A nanobody against a Flavobacterium methyltransferase

The surface this nanobody covers has two parts: a helical stretch bearing both charged and hydrophobic side chains, and a neighbouring beta strand. It belongs to a class I SAM-dependent methyltransferase from Flavobacterium sp., and the sequence used may be one domain of the protein. All structures and binding outcomes here are computed rather than measured.

Target sequence: MKNTIRWIKKKFSWNLKYFQGKWKFMETENIRYESIYKLINVKDTKYAILDLGCGYGTLLKYFKKEDYSNYLGVDLSNYVISKAKKRNYLKSDFLSYNIQKFTPQTKFDVIIFNEVIYYLDNPLKELVRYSNYLNEGGFIIISIFGVREDLIEQFKEKLNLESHVTIKKDDRLIWGLSKFTKKI

Starting nanobody: QVQLQESGGGLVQAGGSLRLSCAASGNVSSIATYGWYRQAPGKERELVASITSSGITNYADSVKGRFTISRDNAKNTVYLQMNSLKPEDTAVYYCAANGYTIETIGPLLDVNYDYWGQGTQVTVSS

The predicted pose of the binder on its target:
């Protein structure tokens, strides 16, 4: 009961923010999305991609169609998901769903926590859970507004940090981007 | 808006040197990072060197030890000193600038820049 009420409030809050256009500024943040694309470092392999907190599917604007085999975007906002579907990206699917309750039906080469992990009830638990849906050689990208070194240090205890990128404007920290792989 | 103007390109014999300059004008206080890129015929554009407002420099492996990026904040100018030039260095060289500082632990990240100059030709003859 309590977790259901919290989820409903979170879903309403996210829908309201998208309706008010507050999250549109994130779609104009070209440098963040370009950095995520570069961290993925697409080679000859077509990646299966899970984008948690996908918004309008803006990440796909930075991909060539040959870069990925399939893309699944998940976001809490029905409004945003309906708009993402209308963009008709090739080899893409979109779901309006709570990522804390979502169980992937397949494994992925890349799983992205796209400005969502700091909203979760237990970020470390969810990170570890989603890591079990990685294909061999797969990795997780985490994008966090304001970096959150406290969270990154917790994540390093369970996963290997391969890369960390900080993006600043006018000496203010804007985003922290991290690439994690499973420990062997 | 920021405008960037390159100069100093030209023809040089292998083993020679050139110094490229890039003068920035307009809203120059918004610039955090300068980069020098090059594009040879039929090749993709590549980052050659970058310098942040704090003075952190990065170089492509192909130019390390031969090229030096520097900036003169009083003149709003960035330089690329190119020594020990090789025919493979023949390209159009572009000055680029970005309003973001990007710091990486791990592999270098080559992201596109917001502002670009028109380019200056460097030709290295054998």
């Amino acid at each position: 009961m309590k977790n259901t009420i919290r989820w409903i409030k979170k879903k309403f809050s996210w829908n309201l923010k998208y309706f008010q256009g507050k999250w549109k500024f994130m779609e104009t943040e070209n440098i963040r999305y370009e950095s995520i694309y570069k961290l993925i470092n697409v080679k000859d392999t077509k990646y299966a991609i899970l984008d948690l907190g996908c918004g309008y599917g803006t990440l796909l604007k930075y991909f060539k169609k040959e870069d990925y085999s399939n893309y699944l975007g998940v976001d809490l906002s029905n409004y945003v998901i309906s708009k993402a579907k209308k963009r008709n990206y090739l080899k893409s699917d979109f779901l309006s769903y709570n990522i804390q309750k979502f169980t992937p039906q397949t494994k992925f080469d890349v799983i992205i926590f796209n400005e969502v992990i700091y909203y979760l009830d237990n970020p470390l638990k969810e990170l570890v859970r989603y890591s079990n849906y990685l294909n061999e050689g797969g990795f997780i990208i985490i994008s966090i507004f304001g970096v959150r070194e406290d969270l990154i240090e917790q994540f390093k205890e369970k996963l290997n940090l391969e890369s960390h990128v900080t993006i600043k404007k006018d000496d203010r920290l804007i985003w922290g981007l991290s690439k994690f792989t499973k420990k062997i | 808006q920021v405008q960037l103007q390159e100069s100093g390109g030209g023809l040089v014999q292998a083993g020679g040197s050139l110094r490229l300059s890039c003068a920035a004008s307009g809203n120059v206080s918004s610039i955090a990072t300068y980069g020098w890129y090059r594009q040879a015929p039929g090749k993709e554009r590549e980052l050659v060197a970058s310098i942040t407002s704090s003075g952190i420099t990065n170089y492509a492996d192909s130019v390390k030890g031969r090229f030096t990026i520097s900036r003169d904040n009083a003149k709003n100018t960035v330089y690329l000193q190119m020594n020990s030039l090789k025919p493979e260095d023949t390209a159009v060289y572009y000055c680029a600038a970005n309003g973001y500082t990007i710091e990486t632990i791990g592999p270098l990240l080559d992201v596109n820049y917001d502002y670009w100059g028109q380019g200056t030709q460097v030709t290295v003859s054998s």

Numbering is sequential along each chain and follows no antibody scheme. The binder's third hypervariable loop, CDR3, runs along target residues His164 to Lys169 and reaches across to Ile31, Glu34 and Ser35 on the helix. Every replacement lies in this loop, and each step is made on the best design so far.

We begin with Y100F and I102E. Binder Tyr100 hydrogen-bonds to target Glu29 and rests against Ile31, Ile167 and Lys169, while binder Ile102 also touches Ile31. With this pair, binding is expected to decrease relative to the starting design. No reliable pose emerges. A charge beside hydrophobic Ile31 may be costly, but its effect cannot be separated from the loss of the tyrosine hydroxyl.

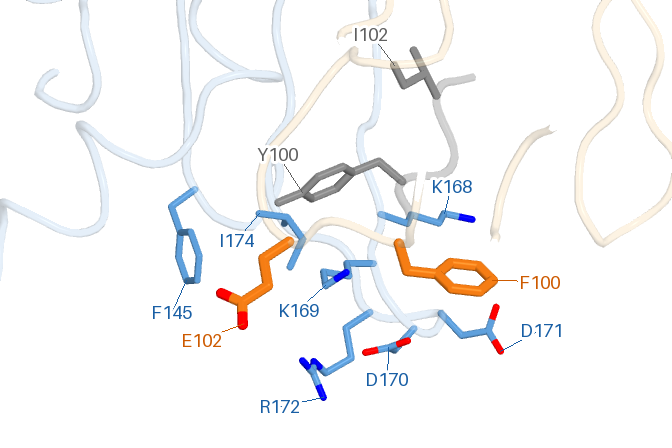
Y100F and I102E overlaid on the earlier pose near target Phe145, Lys168 and Lys169, with old side chains gray, new ones orange and target residues blue. Dashes in these pictures mark polar contacts in a single prediction; the description keeps to bonds found in a majority of the models.

The next step combines E103S and V111Y. Binder Glu103 pairs its backbone with target Thr166 and forms a salt bridge with Lys168; binder Val111 sits against target Ile31 and Ser35. Binding drops, according to the model, and the placement becomes uncertain. Serine cannot make the salt bridge and tyrosine may crowd the helix, so either could be responsible.

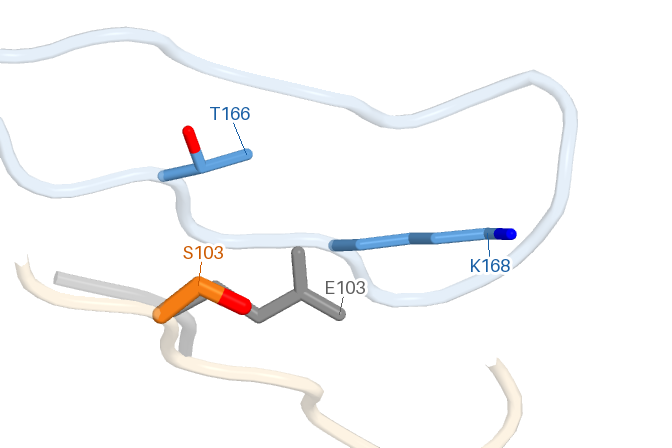
E103S beside target Thr166 and Lys168.

Now consider Y100W, which replaces the tyrosine between target Ile31 and Ile167. For this binder, the change is predicted to be about neutral, and the starting design stays. Tryptophan gives up the bond to target Glu29 but adds contact with Thr28, Lys168 and Leu173. The broader packing plausibly offsets the lost bond.

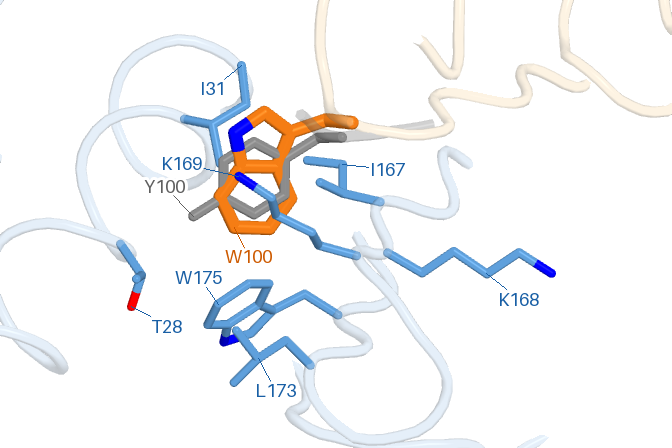
Y100W among target Thr28, Ile31, Ile167, Lys169 and Leu173.

T101P changes a binder residue whose backbone hydrogen-bonds to that of target Lys168. With this variant, binding is expected to decrease, and no dependable pose is found. Proline has no amide hydrogen and restricts the backbone, which probably disturbs pairing with the strand.

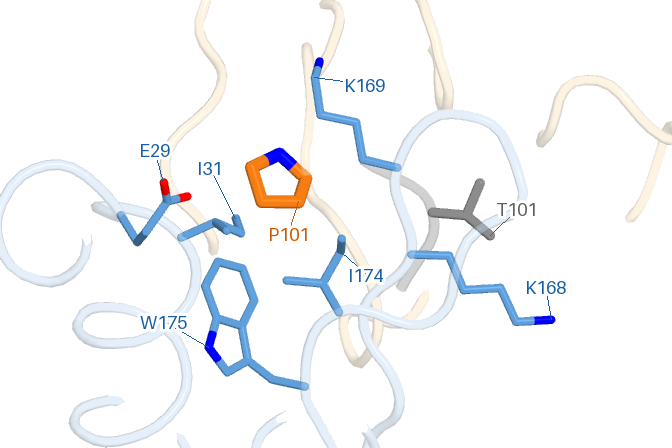
T101P overlaid on the earlier pose near target Lys168 and Lys169.

Y100L and N112T come next. Binder Tyr100 still bonds to target Glu29, and binder Asn112 touches and hydrogen-bonds to target Glu34. Modelled binding rises sharply, making this the best design so far. Leucine retains the packing on target Ile31, Ile167 and Lys169, while threonine holds Glu34 through both side chain and backbone. That double attachment may steady the loop on the helix, although neither replacement is tested alone.

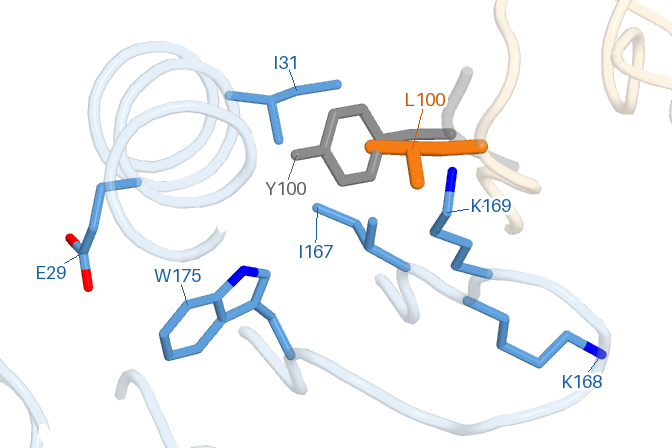
Y100L near target Glu29, Ile31, Ile167 and Lys169.

E103W replaces the glutamate that forms the salt bridge with target Lys168. In this binder, it is predicted to hinder binding greatly. Tryptophan keeps the backbone bond to target Thr166 and lies against that residue, but in this loop the packing apparently cannot repay the lost charge pair.

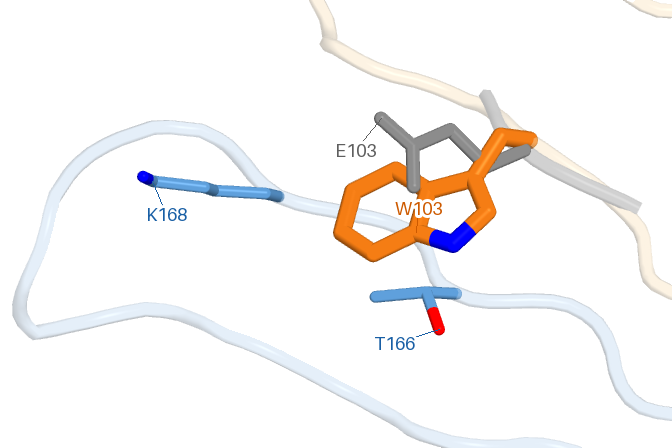
E103W beside target Thr166 and Lys168.

The following step pairs E103T, at the same salt bridge, with T112S, at the double attachment to target Glu34. Binding is expected to fall far below that of the best design so far. The bonds to target Thr166 and Glu34 survive, but the salt bridge goes and the pose shifts, taking binder Thr101 off target Lys168 and binder Leu109 off target Leu39. The missing charge may contribute, as may the smaller serine.

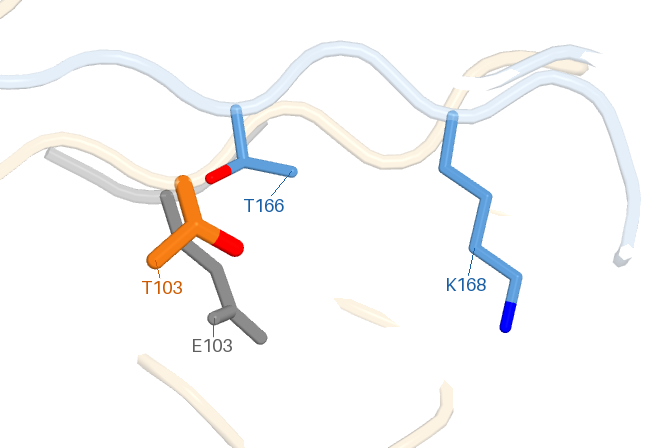
E103T beside target Thr166 and Lys168.

Take T101W, P107K and V111H together. Binder Thr101 bonds to and touches target Lys168, Pro107 grazes target Ser163, and Val111 lies against target Ile31, Glu34 and Ser35. Binding drops steeply in the model, which offers no trustworthy pose. Two larger side chains at close contacts and a loosened loop are possible causes, and we cannot tell them apart.

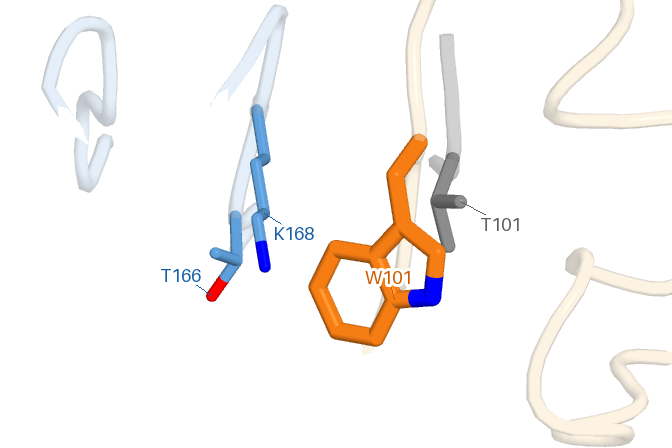
T101W near target Thr166 and Lys168.

Another step combines N98L, T101A and E103W. Binder Asn98 only brushes target Ile31, while Thr101 and Glu103 both engage target Lys168. The combination is predicted to help binding and becomes the best design so far. Ala101 and Trp103 preserve the backbone pairing, and Leu98 remains marginal. Binder Ile102 gains contact with target Val165 and Ile167, and Leu100 with target Thr28, though contacts with target Leu39 and Lys38 are lost in part or whole.

Recall that E103W alone is strongly unfavorable in the model. One or both companions change the result, perhaps because a smaller residue at 101 lets the loop settle closer to the strand.

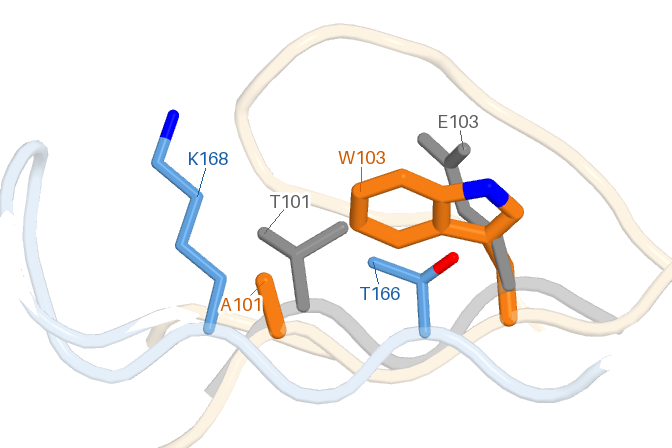
E103W and T101A beside target Thr166 and Lys168.

L100G removes the side chain touching target Thr28, Ile31 and Lys169. Binding is expected to decrease greatly, with no convincing pose. Glycine probably leaves a gap between helix and strand and makes the loop more flexible.

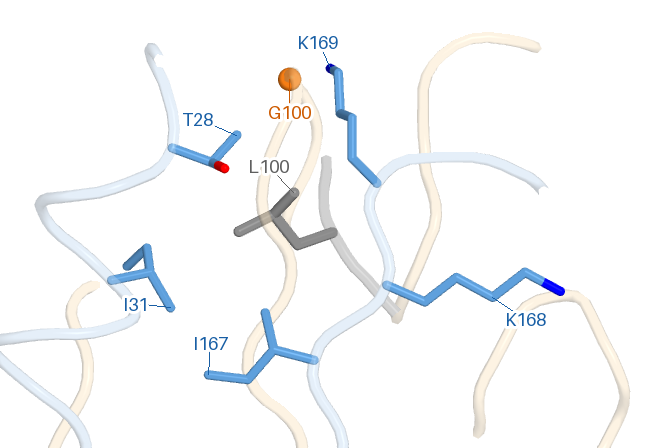
L100G overlaid on the earlier pose near target Thr28, Ile31, Ile167 and Lys169.

T104N alters a binder threonine that leans on target Val165. Modelled binding drops heavily, and the placement is unreliable. Threonine offers a methyl group and favors an extended backbone, so asparagine likely suits this hydrophobic spot on the strand less well.

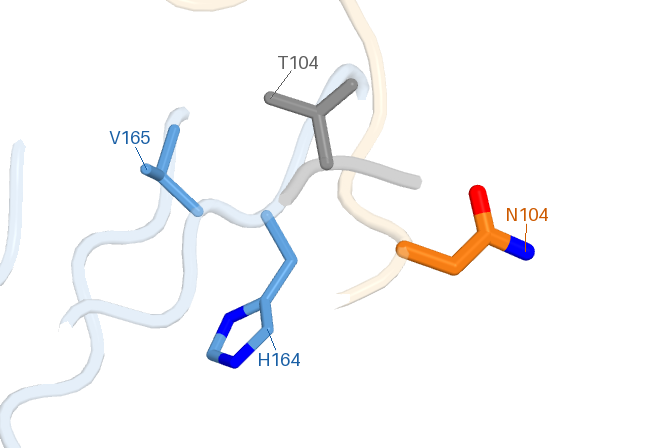
T104N overlaid on the earlier pose near target His164 and Val165.

W103Y and I105S change two binder residues whose backbones pair with target Thr166 and His164, respectively; the tryptophan also covers Thr166. This pair is predicted to hinder binding severely, and no clear pose results. Both new residues could still make backbone bonds, so reduced packing or a weaker strand preference is only a guess.

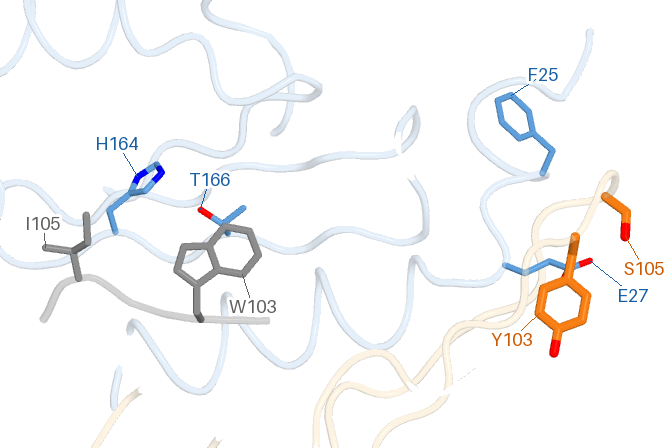
W103Y and I105S overlaid on the earlier pose near target His164 and Thr166.

L100Y returns tyrosine to the place where leucine touches target Thr28, Ile31 and Lys169. Binding is expected to increase, giving a new best design so far. The ring keeps those contacts and adds target Glu27 and Ile167, and the residue hydrogen-bonds to the backbone of Glu27 and Thr28. Tyrosine seems to fill the space while also satisfying its polar rim. In hindsight, this hints that N112T drives the earlier gain, though the surrounding loop now differs.

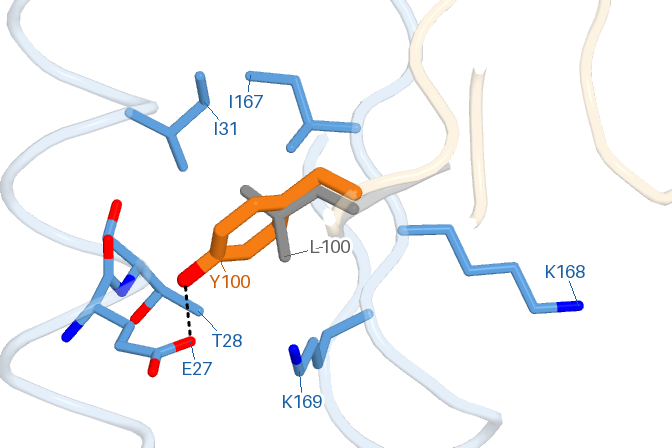
L100Y among target Glu27, Thr28, Ile31, Ile167 and Lys169.

D110S replaces a binder aspartate that only skims target Lys38. Binding holds steady in the model, and the replacement is not kept. Serine is just as peripheral, which probably explains the indifference. Elsewhere, binder Tyr100 gains a bond to target Glu29 while binder Gly99 loses one to target Lys169.

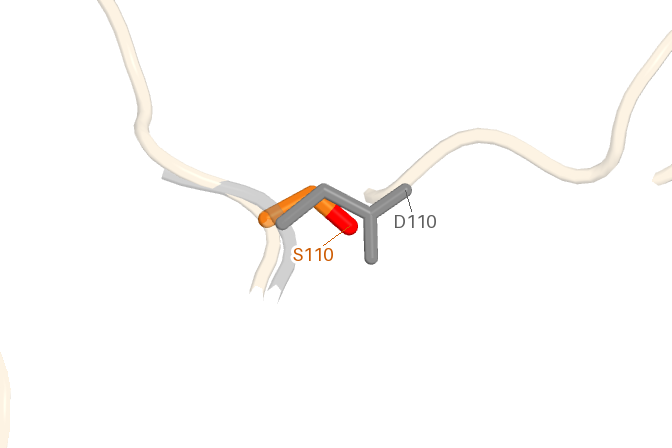
D110S, with no target residue close enough to be drawn.

Y100K and V111A change the tyrosine between helix and strand and the valine on target Ile31 and Ser35. Together they are predicted to hinder binding greatly, leaving no credible pose. Both reduce the hydrophobic cover over Ile31, a plausible shared cause.

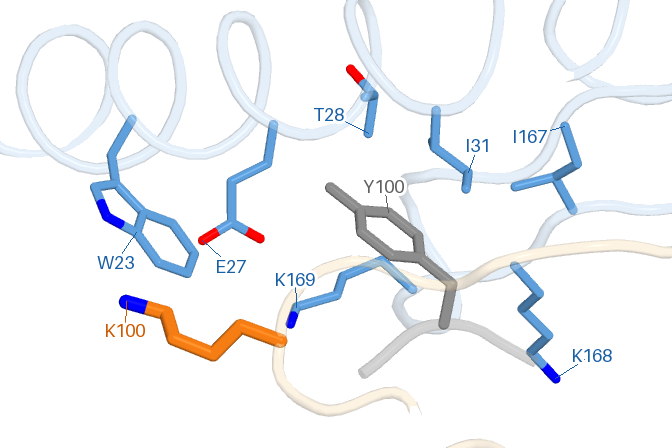
Y100K overlaid on the earlier pose near target Glu27, Thr28, Ile31 and Lys169.

Y100R replaces that tyrosine alone, with its bonds to target Glu27 and Thr28 and its packing on Ile31, Ile167 and Lys169. Binding is expected to decrease sharply, and again the pose is uncertain. Despite the nearby glutamates, a positive charge probably fits poorly between two isoleucines and beside a lysine.

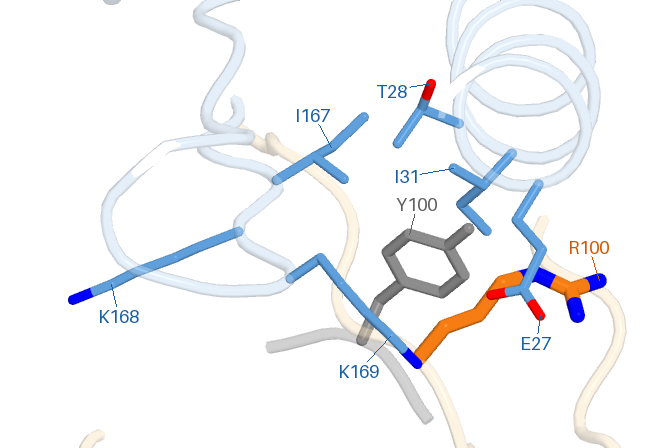
Y100R overlaid on the earlier pose near target Glu27, Ile31, Ile167 and Lys169.

The best design overall is the one reached with L100Y. It differs from the start by N98L, T101A, E103W and N112T, has a confidently modelled interface, and is predicted to bind far better.

Final nanobody: QVQLQESGGGLVQAGGSLRLSCAASGNVSSIATYGWYRQAPGKERELVASITSSGITNYADSVKGRFTISRDNAKNTVYLQMNSLKPEDTAVYYCAALGYAIWTIGPLLDVTYDYWGQGTQVTVSS

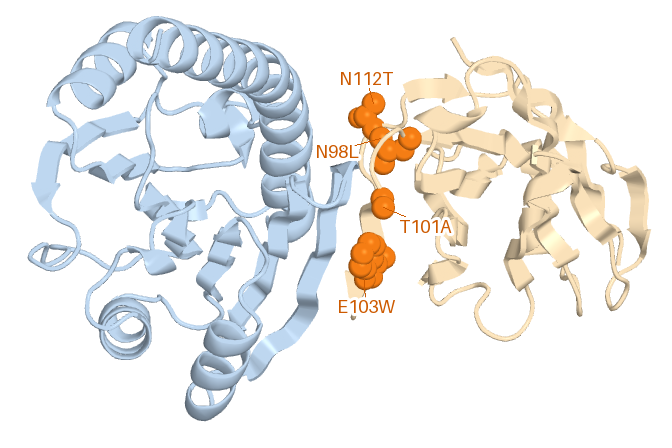
The whole final complex, with the target pale blue, the binder pale orange and side chains that differ from the start as orange spheres.

The predictions favor a loop that pairs with the target's strand while covering the adjacent helix. Binder positions 101, 103 and 105 supply backbone bonds to target Lys168, Thr166 and His164, supported by Ile102 and Thr104 against target Val165. Position 100 wants a substantial uncharged side chain, with tyrosine preferred to leucine in the final loop. At 103, glutamate is favored beside Thr101, and tryptophan only in the company of Ala101 and Leu98. On the helix, the favored design keeps hydrophobic Leu109 and Val111, with Thr112 bonded to target Glu34, while position 110 appears tolerant. The predictions argue against glycine or positive charge at 100, proline at 101 and asparagine at 104.